Engineer: The site on this bacterial transketolase C-terminal domain-containing protein mixes phenylalanines and a proline with charged side chains and exposed backbone. How does a binder cover the greasy parts without leaving polar groups unpaired?

The target is: MAEPIEIGKADVVRVGKDLTLIAYGAMVPRVVDAANKLADDGIEAEVIDLMTISPLDEDTIIQSVKKTGRAVVVHEASRSFGVGAELCARINDKAFFHLEAPVKRVTGYDIHPPFFAREQHYLPSVLRIYDEARETLSI

The starting 81-residue minibinder is: NREERRKKIKKIIRILDYNLKRYDINDDDVIDQMGQILLQFRKIMEESDEDGSEEDKEWEKIMEERFGYKEILKIYYERNQ

Folding the sequences together gives this model.
């Protein structure tokens, strides 16, 4: 039986020990697919679905990052979007000495062409998420 | 504890080095994370220990020369005001 999701609480979709992948909304299925690819490599990624961004469940995130030592934040908004920056700031404030690698932010597009004003964000691909996770693990 | 303090500072340096190697120095995310990490160093320096004052001067020199400690924090505060 599925239990009701508590408002303001993140969901640990997948338990893991090697790194923490953090996402919400449309990114969650792609992050789960990336975690499946990592599992084929013998890598146990923990997947956190934020569920909400206001309020943000900081405790779930910090406990996961303290356990794994590595964090990848995946979101569809541009890099100037506040949720990703706020997550990085909270992790660097509260879990820094547990980190083995810098926090990595992954968005769908790292460069914003001047003529692409209507499409300000893109969804990171499964392969992109997988590659960034492998990179943070190599550190 | 002086030994624990040194371990924390060495961890800060290691993570700062990895942050710089992964990204272009002009990436806003790199600069913001450098500022956030350098705040950890500043907290350690503000816990002043007179027995370690010469060692603290050497650590601050390393952080300034290697990472631009004071300039990066200035930029970080200006961007987050």
């Amino acid at each position: 039986m599925a239990e009701p999701i508590e408002i303001g609480k993140a969901d640990v979709v997948r338990v893991g020990k090697d790194l923490t992948l953090i996402a919400y909304g449309a990114m969650v299925p792609r992050v789960v697919d990336a975690a499946n690819k990592l599992a084929d490599d013998g890598i146990e990624a923990e997947v956190i679905d934020l569920m909400t961004i206001s309020p943000l469940d900081e405790d779930t995130i910090i406990q996961s990052v303290k356990k794994t030592g590595r964090a990848v934040v995946v979101h569809e908004a541009s890099r100037s979007f506040g949720v990703g920056a706020e997550l990085c700031a909270r992790i660097n404030d509260k879990a820094f000495f547990h980190l083995e690698a810098p926090v990595k932010r992954v968005t769908g597009y790292d460069i914003h062409p001047p003529f692409f004003a209507r499409e300000q964000h893109y969804l990171p691909s499964v392969l992109r998420i997988y590659d960034e996770a492998r990179e943070t693990l190599s550190i | 504890n002086r030994e624990e303090r040194r371990k924390k500072i060495k961890k800060i340096i290691r993570i700062l080095d990895y942050n710089l190697k992964r990204y272009d120095i002009n990436d806003d995310d790199v600069i913001d994370q450098m500022g956030q990490i350098l705040l950890q160093f500043r907290k350690i320096m503000e816990e002043s220990d007179e027995d370690g004052s010469e060692e603290d001067k050497e650590w601050e020199k390393i952080m300034e020369e290697r990472f631009g400690y004071k300039e990066i924090l200035k930029i970080y505060y200006e961007r987050n005001q």

Analyst: All structures and binding outcomes here are computational estimates, and none has been measured. Each step makes substitutions in the parent sequence, meaning the best binder so far. Residues mentioned with numbers above 81 are the target's, and the rest are the binder's.

Engineer: The first step is K8L, K11V, N19I and Q40V. Both lysines and Q40 touch target F97, K11 pairs with E100, and N19 meets P102. Does the variant hold on as well as before?

Analyst: No, it is predicted to hold on far less well, with no reliable placement. K11 and Q40 also hydrogen-bond to target backbone, which valine side chains cannot do, so lost polar anchors may contribute.

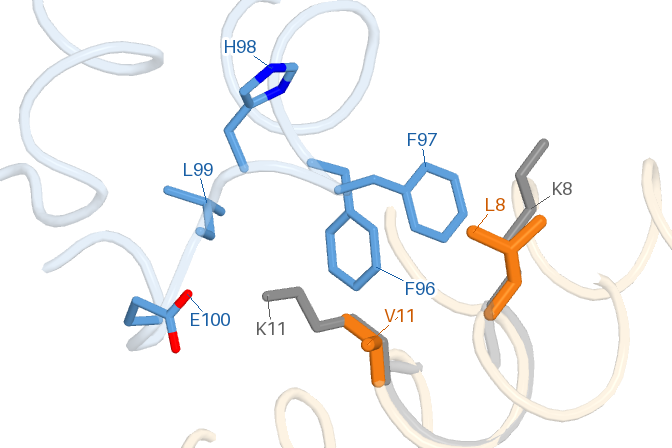
K11V and K8L are overlaid on the parent's pose near target F97 and E100, with old side chains gray, new ones orange and target residues blue. Throughout, dashed lines are the polar contacts of just the one model drawn; some don't hold up in repeat predictions, and the text doesn't count them.

Engineer: Do K8F, Y23E, D29F and Q33F make a better or worse binder? K8 rests on target F97, D29 pairs with R105, and Q33 hydrogen-bonds to N92 and V103. Y23 has no steady partner.

Analyst: A much worse one in the prediction, which finds no dependable pose. Phenylalanines probably cannot replace the polar links on helix 2.

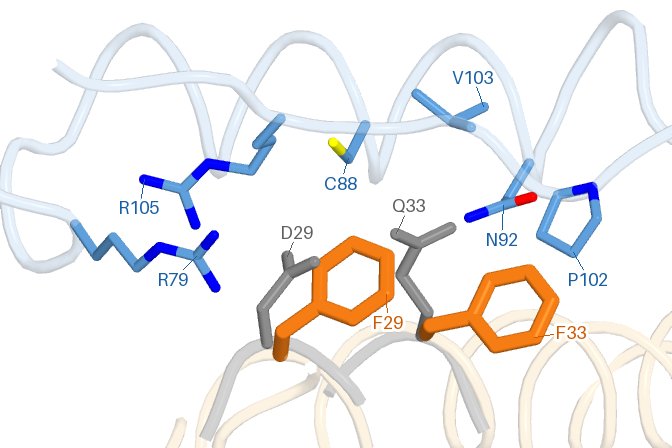
Q33F and D29F are laid onto the parent's pose beside target N92, V103 and R105.

Engineer: How does a variant with I15F and Y69K compare? I15, in helix 1, lies against target F96, A101 and P102, while Y69, in helix 4, makes no lasting contact.

Analyst: It is predicted to bind more tightly and becomes the parent sequence. F15 keeps those neighbors and adds L99 and E100, although the K11 salt bridge, N19 packing and Q33 bond to N92 drop away. The larger ring plausibly fills this patch better. K69 stays off the target, but its contribution is not separated.

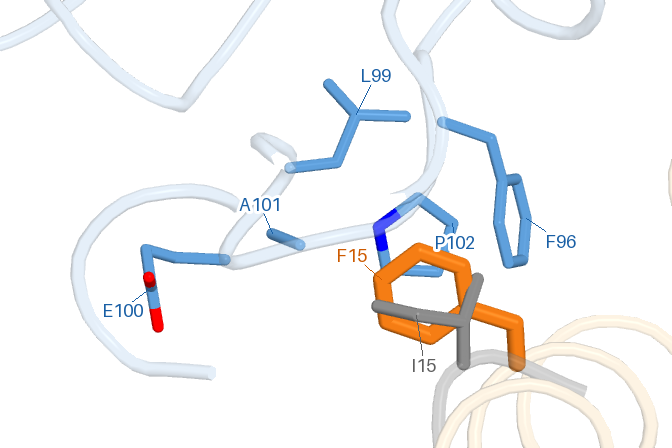
I15F is shown among target F96, L99, E100, A101 and P102.

Engineer: Any penalty from F15Y and N19Y? F15 occupies that patch, and N19 now only grazes target P102.

Analyst: Yes, a large predicted penalty. Y15 hydrogen-bonds to the backbone of L99 and A101, and Y19 to that of V103. Burying a hydroxyl at position 15 may cost more in lost water contacts than the new bonds repay.

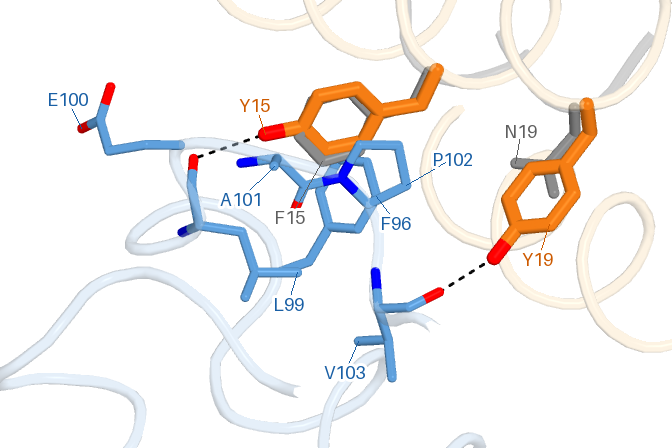
F15Y and N19Y appear with target F96, L99, A101, P102 and V103.

Engineer: Estimate whether K8E, R22A, D29N and Q36N improve, impair or maintain binding. K8 touches target F97, R22 sits near the like-charged K104, D29 pairs with R105, and Q36 hydrogen-bonds to N92.

Analyst: They are expected to impair it greatly. N29 trades the salt bridge for a hydrogen bond, and the shorter N36 touches N92 without bonding. Those losses may outweigh any relief of repulsion from A22.

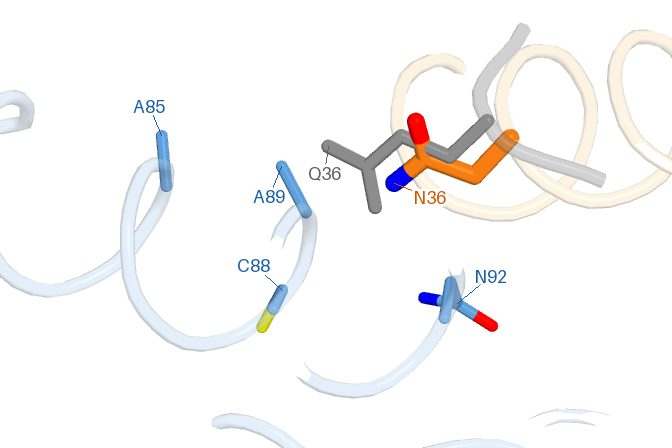
Q36N is shown beside target A89 and N92.

Engineer: Does the binder hold on as well with Y18M and Q36I? Y18 lies on target P102 and I139 and hydrogen-bonds to K104 and E135. Q36 contacts A89 and N92.

Analyst: No, its modelled hold is far weaker. M18 retains the packing and I36 touches only N92, with neither forming hydrogen bonds. Nonpolar contact alone seems insufficient at one or both positions.

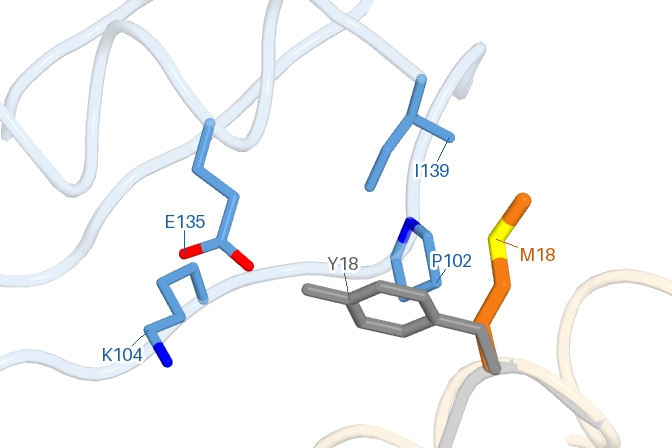
Y18M appears with target P102, K104, E135 and I139.

Engineer: Is it a better or worse binder with K8E, F15L, Y18L and I37V? K8 meets target F97, F15 and I37 meet F96, and Y18 covers P102.

Analyst: Far worse, as computed, with no trustworthy pose. Shrinking three packing side chains together probably leaves the hydrophobic surface poorly covered.

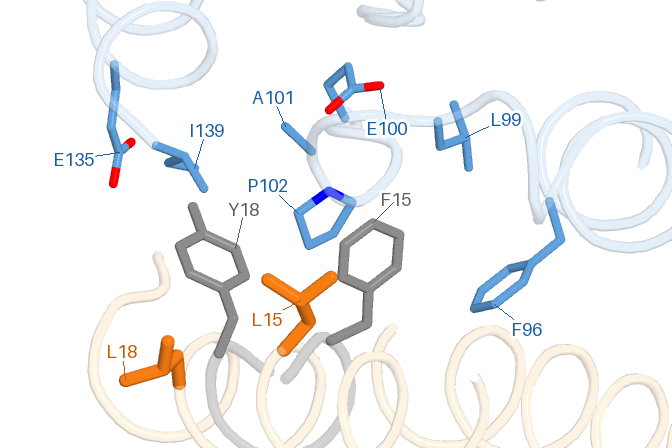
F15L and Y18L are superimposed on the parent's pose near target F96, P102 and I139.

Engineer: Describe binding with F15Y, D32Y, Q33M and Q36Y. F15 sits by target F96, Q33 bonds to the V103 backbone, Q36 bonds to N92, and D32 has no regular partner.

Analyst: It is predicted to be much weaker, and the placement is uncertain. The hydroxyl at position 15 and the removal of both glutamine amides are plausible causes.

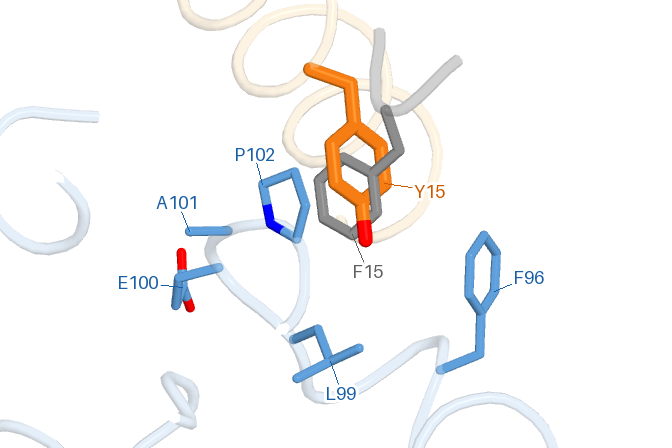
F15Y is shown with target F96, L99 and P102.

Engineer: Any penalty from R22H, D28P, S53K and R79L? R22 lies near target K104, and the others make no steady contact.

Analyst: Yes, a penalty is predicted. H22 just brushes E135, and binder Y23 gains a hydrogen bond to K104. The contacts do not explain the decline, though proline might disturb helix 2.

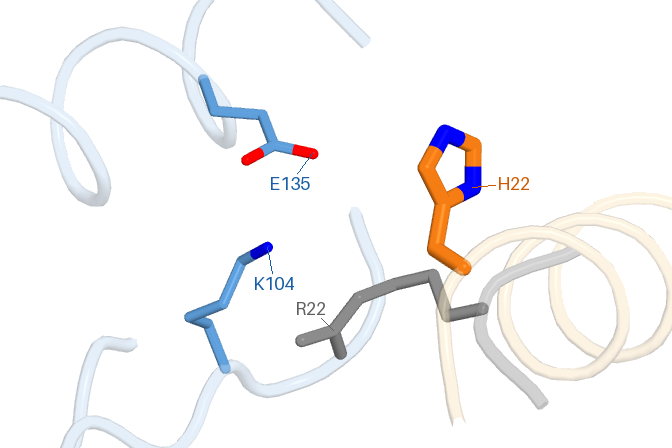
R22H appears beside target K104 and E135.

Engineer: Estimate the effect of R2L, N19Y, I37T and D49T. N19 skims target P102 and I37 rests on F96, while R2 and D49 lack stable contacts.

Analyst: They likely improve binding, by the prediction, and all four enter the parent sequence. Y19 settles against P102, T37 keeps the F96 contact, and Q33 regains its bond to N92. Better coverage of the proline may help, but no substitution is isolated, and N19Y also belongs to the unfavorable pair with F15Y.

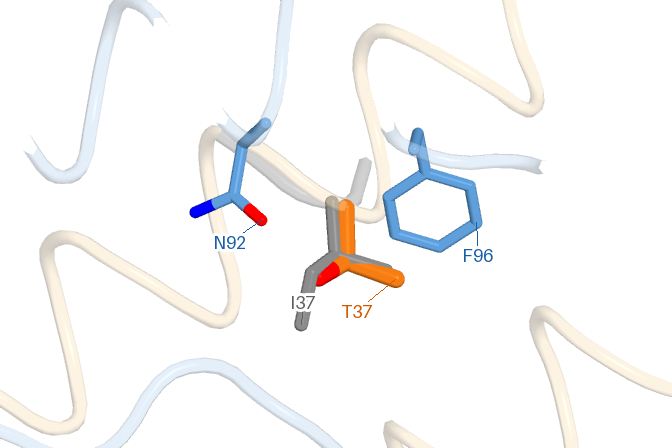
I37T is shown next to target N92 and F96.

Engineer: Does it hold on as well with I31Q in helix 2 and R66E in helix 3? Neither original residue steadily touches the target.

Analyst: No, it is predicted to hold on less well. The new residues also stay off the target, yet binder K43 loses its salt bridge to D93. An indirect effect on the binder's helices is possible.

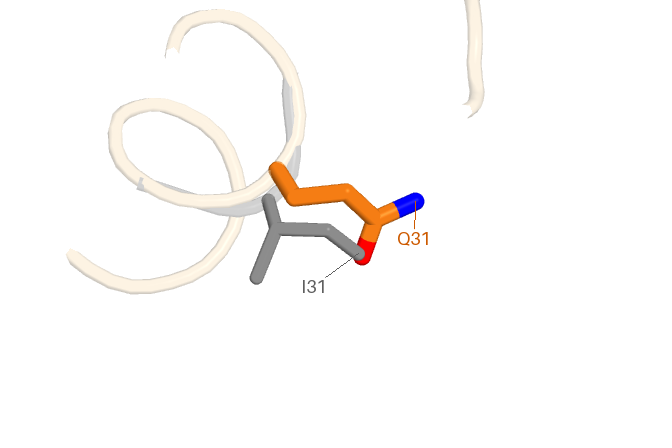
I31Q is shown with no target residue near enough to draw.

Engineer: Do F15Q, Y18F, Y19E and Y23W make it better or worse? The first three positions all touch target P102, Y18 also bonds to K104, and Y23 has no steady partner.

Analyst: Much worse in the model, with no convincing pose. Replacing two rings with polar side chains probably dismantles the packing around P102.

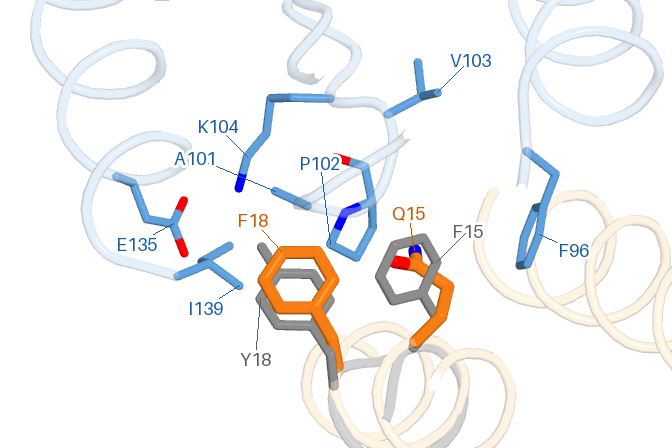
F15Q and Y18F are overlaid on the parent's pose near target F96, P102 and K104.

Engineer: How does binding compare with F15I, Y19F, Q33F and K43I? F15 and Y19 contact target P102, Q33 bonds to N92 and V103, and K43 pairs with D93.

Analyst: It is computed to be far weaker, with no settled arrangement. The starting design accommodates I15, which suggests that the lost polar links at 33 and 43 contribute.

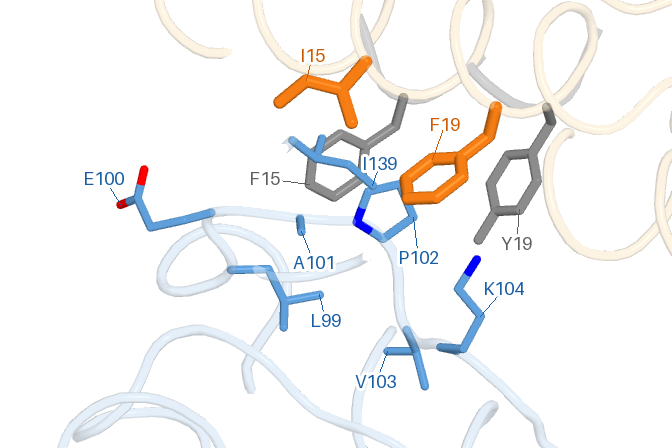
F15I and Y19F are laid onto the parent's pose by target A101, P102 and V103.

Engineer: Any penalty from K8L, F15M, Y18N and K43R? K8 touches target F97, both rings meet P102, and K43 pairs with D93.

Analyst: Yes, a heavy predicted penalty, and no reliable pose emerges. Arginine preserves the charge at 43, so losing both rings is a likelier explanation.

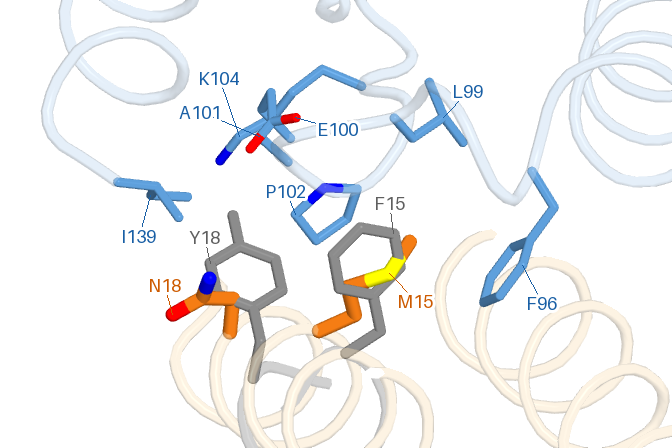
F15M and Y18N appear with target F96, P102 and I139.

Engineer: Estimate the effect of R14E, F15E, Y18V and D29E. R14 bonds to the backbone of target E100, F15 and Y18 cover P102, and D29 pairs with R105.

Analyst: They are expected to impair binding severely, leaving the pose unresolved. Glutamates at 14 and 15 may repel E100, and E15 would put charge against a nonpolar patch.

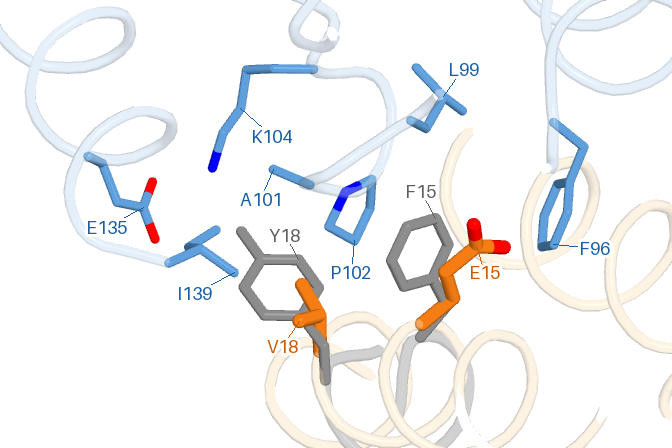
F15E and Y18V are superimposed on the parent's pose near target F96, P102 and K104.

Engineer: Does it hold on as well with Y18V and T37Y? Y18 touches target P102 and I139 and bonds to K104, while T37 rests on F96.

Analyst: No, far less well in the prediction. V18 loses the K104 bond, and Y37 reaches N92, F96 and P102. The binder shifts, losing the Q33 bond and Q36 packing at N92, so tyrosine may be too bulky at 37.

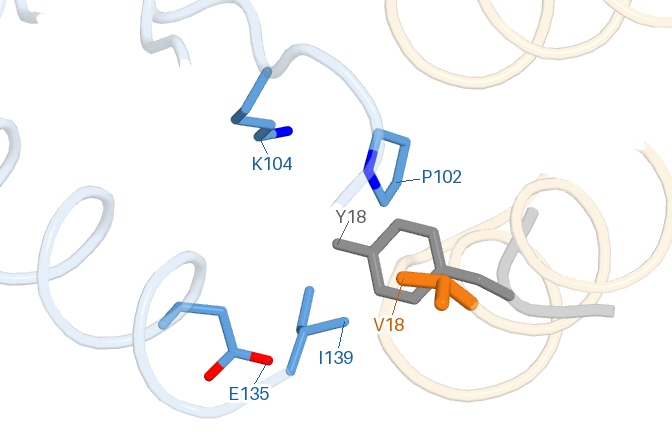
Y18V is shown with target P102, K104 and I139.

Engineer: Better or worse with I12Q, R14V, Y23D and D29W? I12 lies against target F96 and F97, R14 bonds to E100, D29 pairs with R105, and Y23 has no lasting contact.

Analyst: Far worse, as predicted, with no credible placement. The step probably sacrifices hydrophobic packing and polar anchoring together.

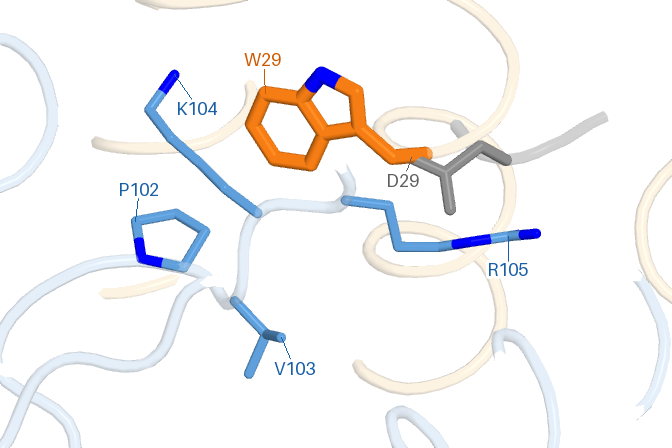
D29W appears near target K104 and R105.

Engineer: Describe binding with R14K, D29E, Q36L and M63I. R14 bonds to target E100, D29 pairs with R105, and Q36 bonds to N92. M63 has no steady contact.

Analyst: It is predicted to be weaker. K14 only skims E100 and I139, and E29 bonds to the R105 backbone without a salt bridge. L36 touches C88, A89 and N92, and Y19 gains a bond to the V103 backbone, but these apparently do not repay the lost polar links.

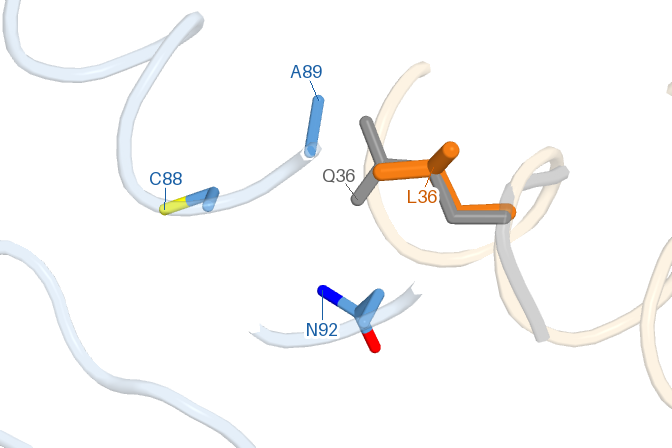
Q36L is shown beside target C88, A89 and N92.

Engineer: Which design is best overall?

Analyst: The one carrying R2L, I15F, N19Y, I37T, D49T and Y69K. It is predicted to bind far better than the start, with a confidently modelled interface.

Its sequence is: NLEERRKKIKKIIRFLDYYLKRYDINDDDVIDQMGQTLLQFRKIMEESTEDGSEEDKEWEKIMEERFGKKEILKIYYERNQ

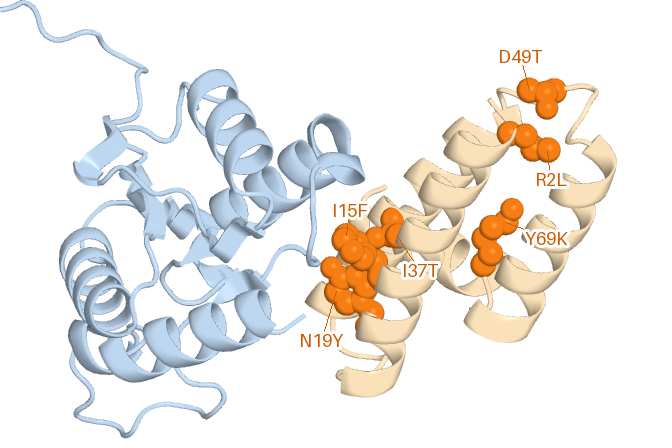
The whole final complex shows the target in pale blue, the binder in pale orange and side chains that differ from the start as orange spheres.

Engineer: What does this target want from a binder?

Analyst: The predictions favor a hydrophobic center with polar anchors around it. On binder helix 1, that means nonpolar I12 against target F96 and F97, phenylalanine at 15 between F96 and P102, and tyrosines at 18 and 19 over P102, with Y18 also bonding to K104. The long basic K11 and R14 reach target backbone, and R22 pairs with E135.

On helix 2, they favor aspartate at 29 for target R105, glutamines at 33, 36 and 40 around N92, a compact residue at 37, and lysine at 43 for D93. They disfavor polar groups at 15, losing the tyrosine at 18, bulk at 37, and exchanging polar anchors for hydrophobic side chains. Because every step changes several residues, each preference remains an inference.